An aspartate on a helix of this YlbF family regulator, from a Gemmatimonadota bacterium, placed a negative charge right beside a greasy patch of phenylalanine, leucine and methionine. The starting nanobody lay across both. No binding was measured for this account: every structure and every effect is a prediction.

Target sequence: MSALLNMAKDLGGALARTDEYQALRRAIRAADEDEDLTRLRQEMDGLEGRVSEALRAGQEPEEALAEQYNDTFGRLQTNASYQRLVAAQSNFDKVLMRVNETITRGLEEGGESRIILPS

Starting nanobody: EVQLVESGGGLVQPGGSLRLSCAASGRTSSILAMGWFRQAPGKGRELVASIYSGNNDTYYPDSVEGRFTISRDNAKRMVYLQMNSLRAEDTAVYYCAAKVSPYGLLRYDYWGQGTQVTVSS

This is the structural model for those sequences.
């Protein structure tokens, strides 16, 4: 049990040293510090509240509200800090997926070596 | 604050195709990534596709690459999973999930109830 936990901690350390993880940490910090992104998120929160209110009342949002929503959403999606955050998260998640696949392969191989099945 | 509802599951023959849909509602502008996960009986949940907001970057594990395609329609707040060349081992409950927090490893913060996909002769 403690040997497995030590191996897991070592893996965490190795992951933390990857370029992908370091880029993710920088992207999180940059997004947190981006005042324009913060303003866009606040504006989106207000617009989403108004859209939800209309839908709960059984109504479609007014055309002007729908246009504001789509415009602000587009500006959020193209914000540089947001894009860097999304890309960094994607890149680190790919590293994690490869690690996960490797662990799965190890489990399968370990099970096969202890179990002999007729073909 | 984000609600996800899957649909499109069913019974299909090996080699067949199926398209899953996920309707998102609530504070969907906070979503960084959408993913499809599956869970076969007695196994853990496995990511089978993800798509990232803003840049449409996608990821597929080797087990489904070339057979599964994730896509989204932002106007309809929908995410889709096109599953082709289905195999018996694809049988599972499929879940739509949303990531809103940048902190977790592979954790997704919001989950749907799941839709059953069964691949059988």
């Amino acid at each position: 049990m403690s040997a497995l936990l030590n191996m897991a901690k070592d893996l965490g350390g190795a992951l933390a040293r990857t370029d992908e993880y370091q880029a993710l940490r920088r992207a999180i910090r940059a997004a947190d510090e981006d005042e324009d992104l913060t303003r866009l998120r606040q504006e989106m929160d207000g617009l989403e509240g108004r859209v939800s209110e209309a839908l709960r009342a059984g109504q479609e949002p007014e055309e002007a509200l729908a246009e504001q929503y789509n415009d602000t959403f587009g500006r959020l999606q193209t914000n540089a800090s947001y894009q860097r955050l999304v890309a960094a998260q994607s890149n680190f998640d790919k590293v994690l997926m490869r690690v996960n696949e490797t662990i799965t392969r190890g489990l399968e191989e370990g099970g096969e070596s202890r179990i002999i099945l007729p073909s | 604050e984000v609600q996800l509802v899957e649909s499109g599951g069913g019974l299909v023959q090996p080699g067949g195709s199926l398209r899953l849909s996920c309707a998102a509602s609530g504070r969907t502008s906070s979503i960084l990534a959408m993913g499809w996960f599956r869970q076969a009986p007695g196994k853990g949940r496995e990511l089978v596709a993800s798509i990232y907001s803003g840049n449409n970057d996608t990821y597929y594990p080797d087990s489904v690459e070339g057979r599964f395609t994730i896509s989204r329609d932002n106007a309809k707040r929908m995410v889709y999973l096109q599953m082709n060349s289905l195999r018996a081992e694809d049988t599972a409950v499929y879940y739509c999930a949303a990531k809103v927090s940048p902190y977790g490893l592979l954790r997704y913060d919001y989950w749907g109830q799941g839709t059953q996909v069964t691949v059988s002769s």

Residues are numbered sequentially along each chain, not by an antibody scheme. That aspartate, target Asp93, met the binder's Tyr52, Lys99 and Leu106, while the CDR1 loop reached toward target Met44 and Asp45. Each step mutated the best binder so far, called the baseline.

The first step was L105F in CDR3, where the leucine rested against target Leu96. Predicted binding was essentially unchanged, and the mutation was not kept. Phenylalanine touched the same residue, suggesting that the ring offered nothing extra.

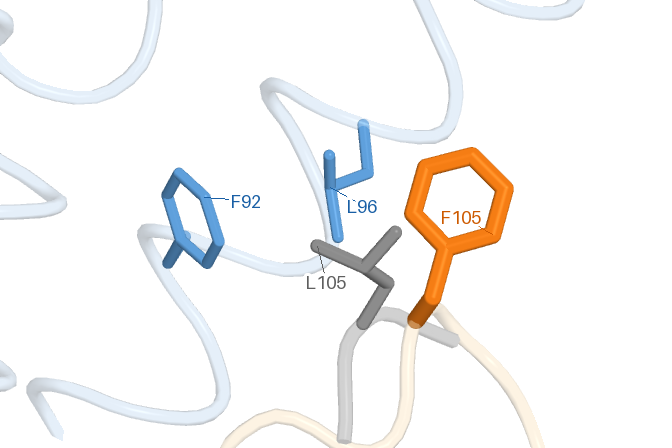
L105F near target Phe92 and Leu96, with the old side chain gray, the new one orange and target residues blue. Only one of the repeated predictions is pictured each time, with dashes for its possible hydrogen bonds; the discussion ignores those that don't recur across predictions.

Step two paired L105F with L106Y, replacing leucines that together covered target Asp93, Leu96 and Met97. This variant was expected to be a weaker binder. It could not be placed reliably on the target. Two adjacent rings may have crowded the patch, though L106Y was never tried alone.

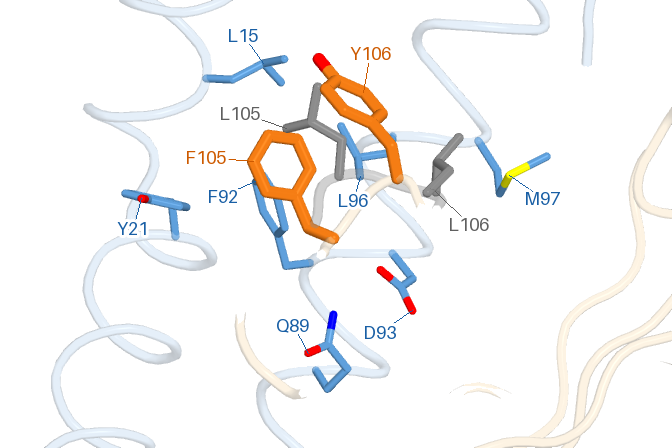
L105F and L106Y with target residues including Phe92, Asp93, Leu96 and Met97.

Next came G26N in CDR1, at a glycine that only grazed target Glu48. Predicted binding was weaker. With no dependable model of the complex, contacts could not explain why, although the loop may have needed glycine's backbone freedom.

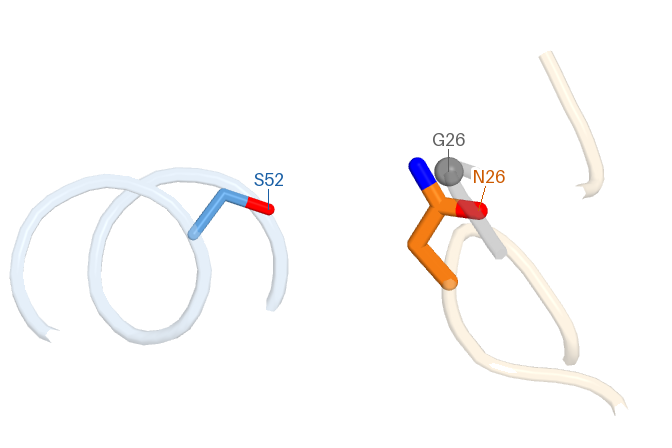
G26N beside target Ser52.

In CDR2, G54P replaced a glycine that brushed target Gln77 and Gln83. The design was expected to be a stronger binder and became the baseline. Proline nestled against target Gln77, Tyr82 and Val86, probably filling spare room while stiffening the loop. Elsewhere, binder Arg27 gained contact with target Glu48, while binder Asn74 left target Phe73 and binder Lys99 lost its salt bridge to target Asp93.

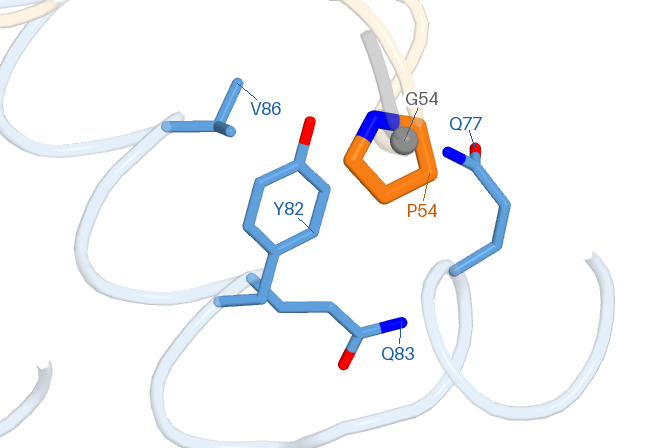
G54P among target Gln77, Tyr82, Gln83 and Val86.

Step five retried L105F, at the leucine against target Leu96, now with Pro54 in the binder. This time predicted binding was weaker, and the binding arrangement was uncertain. The cause was unclear, but the mutation's effect apparently depended on the rest of the sequence.

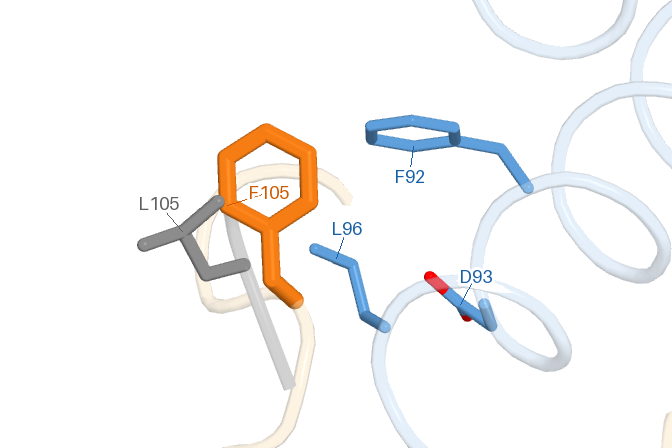
L105F with target Phe92, Asp93 and Leu96.

P54L then exchanged the proline lying against target Gln77, Tyr82 and Val86 for leucine. The result was expected to be a weaker binder. No trustworthy complex emerged, but the outcome hinted that hydrophobicity alone could not substitute for proline's shape.

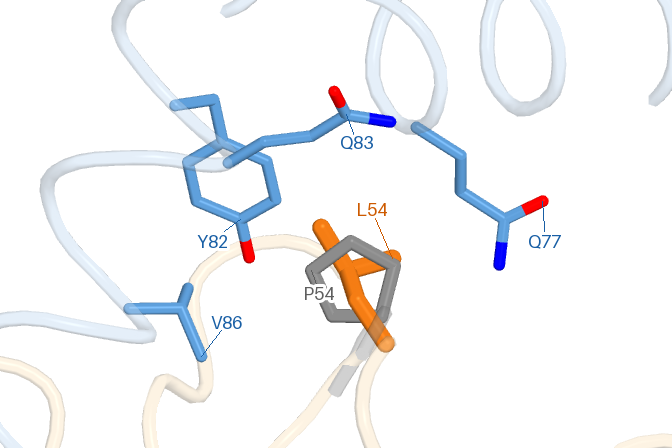
P54L facing target Gln77, Tyr82, Gln83 and Val86.

Step seven, Y103G, removed a CDR3 ring that leaned on target Ile28. Predicted binding was much stronger, and Gly103 joined Pro54 in the baseline. The glycine's backbone formed a hydrogen bond with target Gln89, and binder Lys99 traded its contact with that glutamine for a restored salt bridge to target Asp93. Shedding the bulky side chain probably let the loop settle into a better fit.

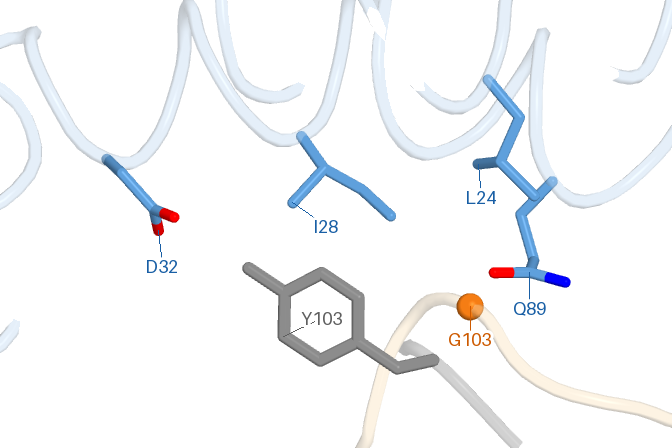
Y103G with target Leu24, Ile28, Asp32 and Gln89.

G103L put a side chain back where glycine had bonded to target Gln89 through its backbone. This was expected to be a much weaker binder. Leucine kept the bond and touched target Tyr21, Leu24 and Ile28, yet binder Pro102 came away from target Leu85. Like tyrosine, leucine may have made its own contacts at the expense of the loop's overall seating.

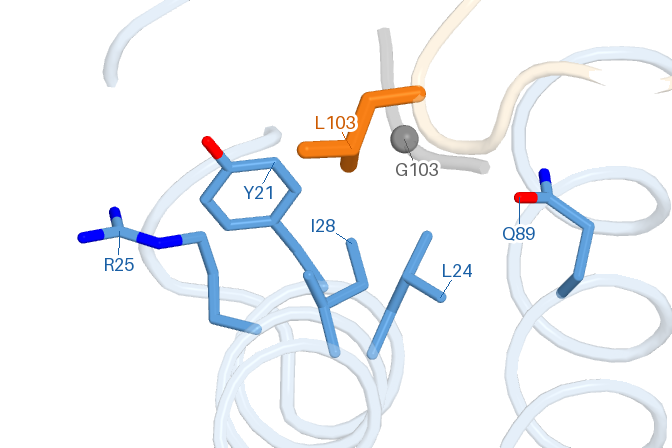
G103L among target Tyr21, Leu24, Arg25, Ile28 and Gln89.

The ninth step, K99R, changed the CDR3 lysine paired with target Asp93. Predicted binding held about level, so lysine stayed. Arginine preserved the salt bridge and also lay against target Gln89, which suggested that either positive side chain could serve.

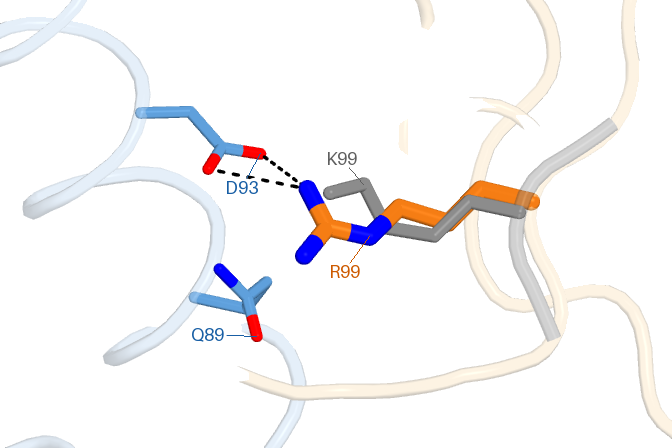
K99R beside target Gln89 and Asp93.

Step ten combined T28N in CDR1 with S53Y in CDR2. The threonine had skimmed target Glu48, and the serine had hydrogen-bonded to target Gln77. Predicted binding was far weaker. Binder Asn28 made a backbone hydrogen bond to Glu48, but Tyr53 lost the serine's bond and scarcely reached target Gln77 and Val86. Binder Asp57 also stopped packing against target Ser90. A large ring in a small polar spot was a plausible cause, though neither mutation was tested separately.

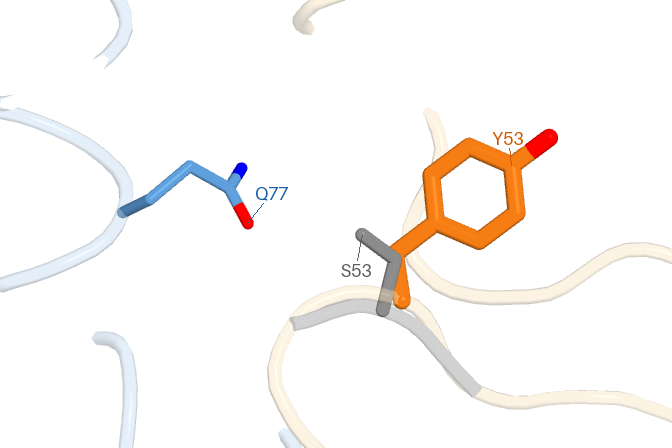
S53Y next to target Gln77.

P54E brought a negative charge to the proline's place against target Gln77, Tyr82 and Val86. The variant was expected to be a much weaker binder. Glutamate touched and hydrogen-bonded to Gln77 but gave up Tyr82 and Val86. The new bond probably could not repay the lost nonpolar contact and rigidity.

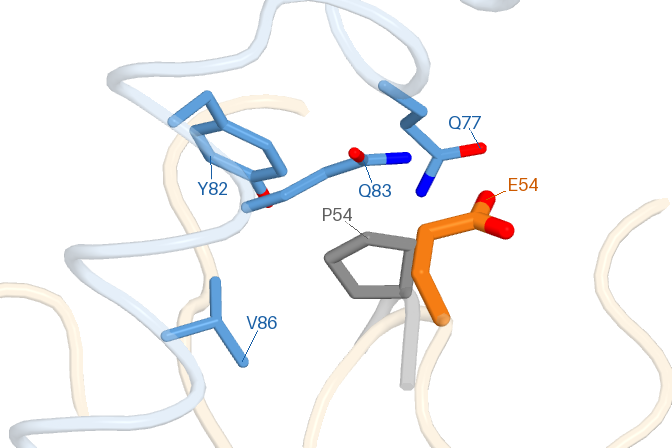
P54E with target Gln77, Tyr82, Gln83 and Val86.

P102A trimmed a CDR3 proline that sat against target Ile28 and Leu85. There was little change in predicted binding, and the baseline stood. Alanine retained only Leu85, while binder Lys99 swapped its bridge to target Asp93 for contact with target Gln89. Neither this proline's ring nor that salt bridge appeared indispensable.

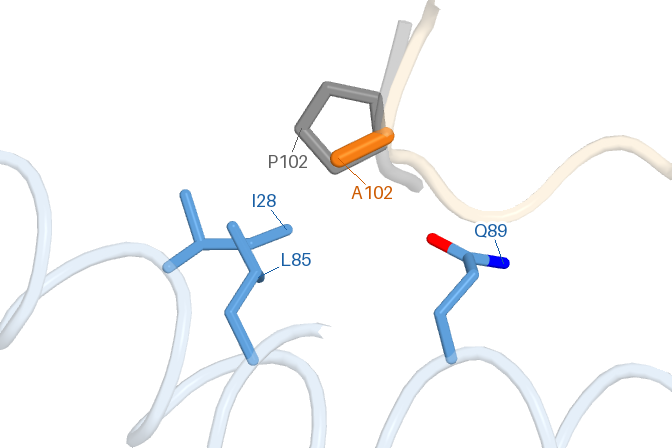
P102A near target Ile28, Leu85 and Gln89.

Step thirteen applied P54G and G103L together, altering the proline on target Gln77, Tyr82 and Val86 and the glycine bonded to target Gln89. Predicted binding was weaker. Binder Gly54 hardly met Gln77, and Leu103 lay against target Arg25 and Ile28, with the backbone bond to Gln89 passing to binder Pro102. Hydrogen bonds from binder Ser53 to target Gln77 and from binder Arg77 to target Tyr69 disappeared. Both loops may have shifted, though the contacts did not clearly explain why the pair cost less than G103L alone.

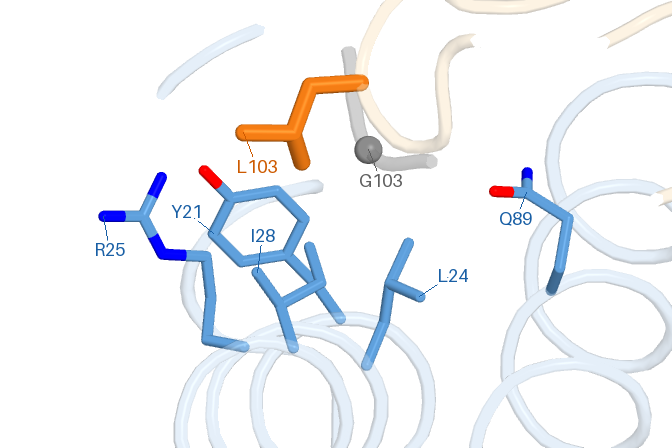
G103L with target Tyr21, Leu24, Arg25, Ile28 and Gln89.

With P54H, an aromatic ring replaced the proline that touched target Gln77, Tyr82 and Val86. This design was expected to be a weaker binder. Histidine rested on target Gln83 and Val86, binder Ser53 switched its hydrogen bond from target Gln77 to Tyr82, and binder Asp57 lost its packing with target Ser90. The larger ring seemed to nudge CDR2 out of position.

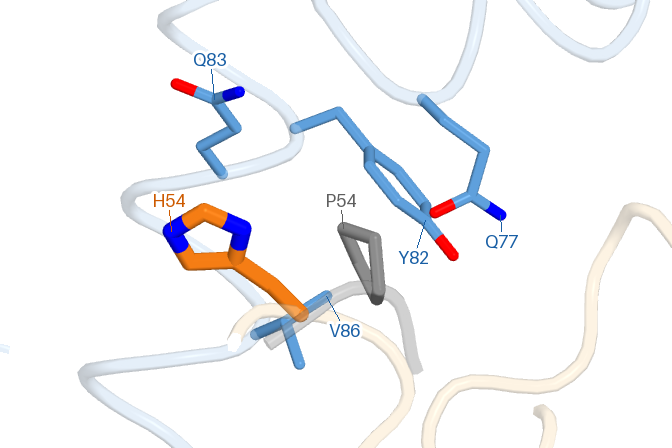
P54H among target Gln77, Tyr82, Gln83 and Val86.

S29K lengthened a CDR1 serine that was tucked against target Met44 and Phe73 and bonded to target Glu48 through both backbone and side chain. Predicted binding was much weaker. Lysine kept the backbone bond and stretched along target Met44, Glu48, Tyr69 and Phe73, but it lost the side-chain bond and formed no salt bridge. Binder Ser53 and Arg77 also lost their respective bonds to target Gln77 and Tyr69. The niche probably suited a small hydroxyl better than a long chain, even one opposite in charge to Glu48.

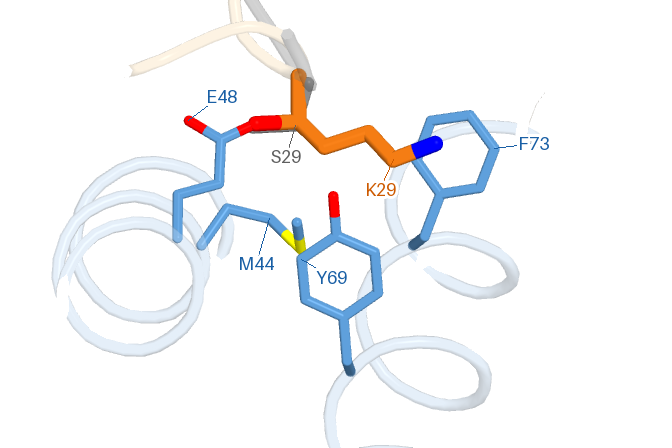
S29K with target Met44, Glu48, Tyr69 and Phe73.

Step sixteen joined S30R in CDR1 with N55G in CDR2. The serine had no consistent partner, and the asparagine only lightly touched target Val86 and Ala87. The pair was expected to give a stronger binder, and both mutations entered the baseline. Binder Arg30 formed a salt bridge with target Asp45 and lay against target Arg41, despite their shared positive charge. Gly55 made no lasting contact, while binder Leu32 gained target Gln89 and binder Pro54 gained target Gln83. The new bridge, a more relaxed CDR2 turn or both could have been responsible.

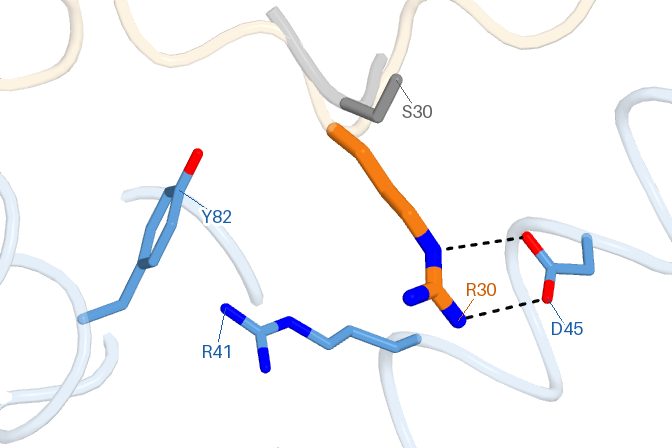
S30R near target Arg41, Asp45 and Tyr82.

M34V changed a CDR1 methionine that had no regular contact with the target. Predicted binding stayed about the same, and methionine was retained. Valine found no partner either, consistent with a position facing away from the interface.

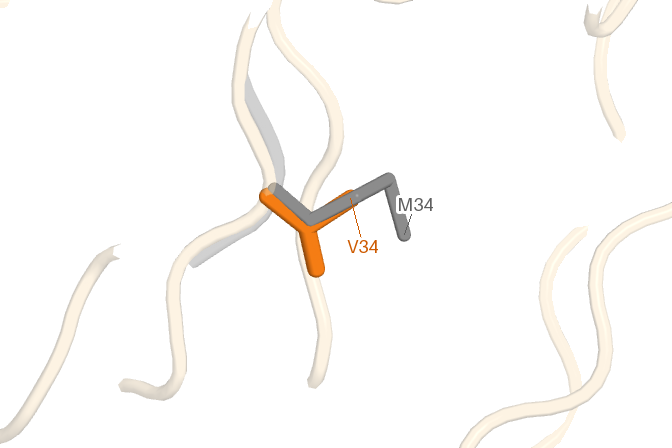
M34V, with no target residue near enough to be drawn.

The best design overall came from step sixteen and carried S30R, G54P, N55G and Y103G. It was expected to be a much stronger binder than the starting nanobody, and its interface was modelled with confidence.

Final nanobody: EVQLVESGGGLVQPGGSLRLSCAASGRTSRILAMGWFRQAPGKGRELVASIYSPGNDTYYPDSVEGRFTISRDNAKRMVYLQMNSLRAEDTAVYYCAAKVSPGGLLRYDYWGQGTQVTVSS

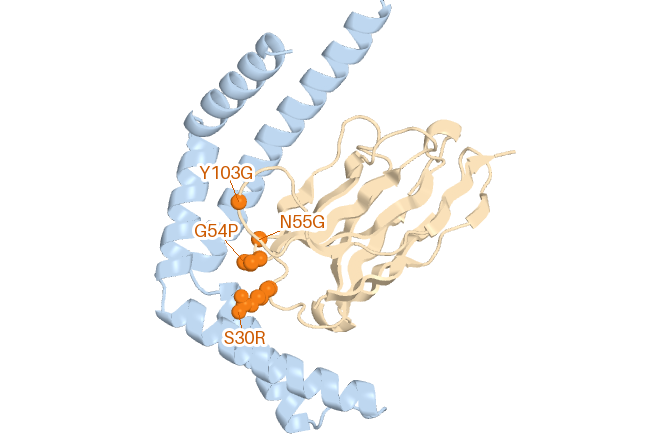
The whole final complex, with the target pale blue, the binder pale orange and side chains that differ from the start as orange spheres.

For this target, the predictions favored compact residues at the closest approaches. On the binder, that meant glycine at 103, with its backbone bonded to target Gln89, and proline at 54, against target Gln77, Tyr82 and Val86. They also favored serine at 29 for target Glu48 and, less certainly, serine at 53 for target Gln77. Arginine at 30, joining binder Arg27 at target Asp45, was favored together with glycine at 55.

Around target Asp93, the preferred models kept a lysine at binder position 99, where arginine did about as well, and leucine at 106 reaching over to target Leu96 and Met97. Binder Tyr52, Asp57 and Tyr59 supplied hydrogen bonds along the same helix, though they were never varied. The predictions argued against bulk at binder positions 103 and 29, any tested replacement of Pro54, asparagine at 26 and, more tentatively, aromatic rings at 53, 105 and 106. A side chain that touched more of the target could still weaken predicted binding, so the contacts of its neighbors deserved as much attention as its own.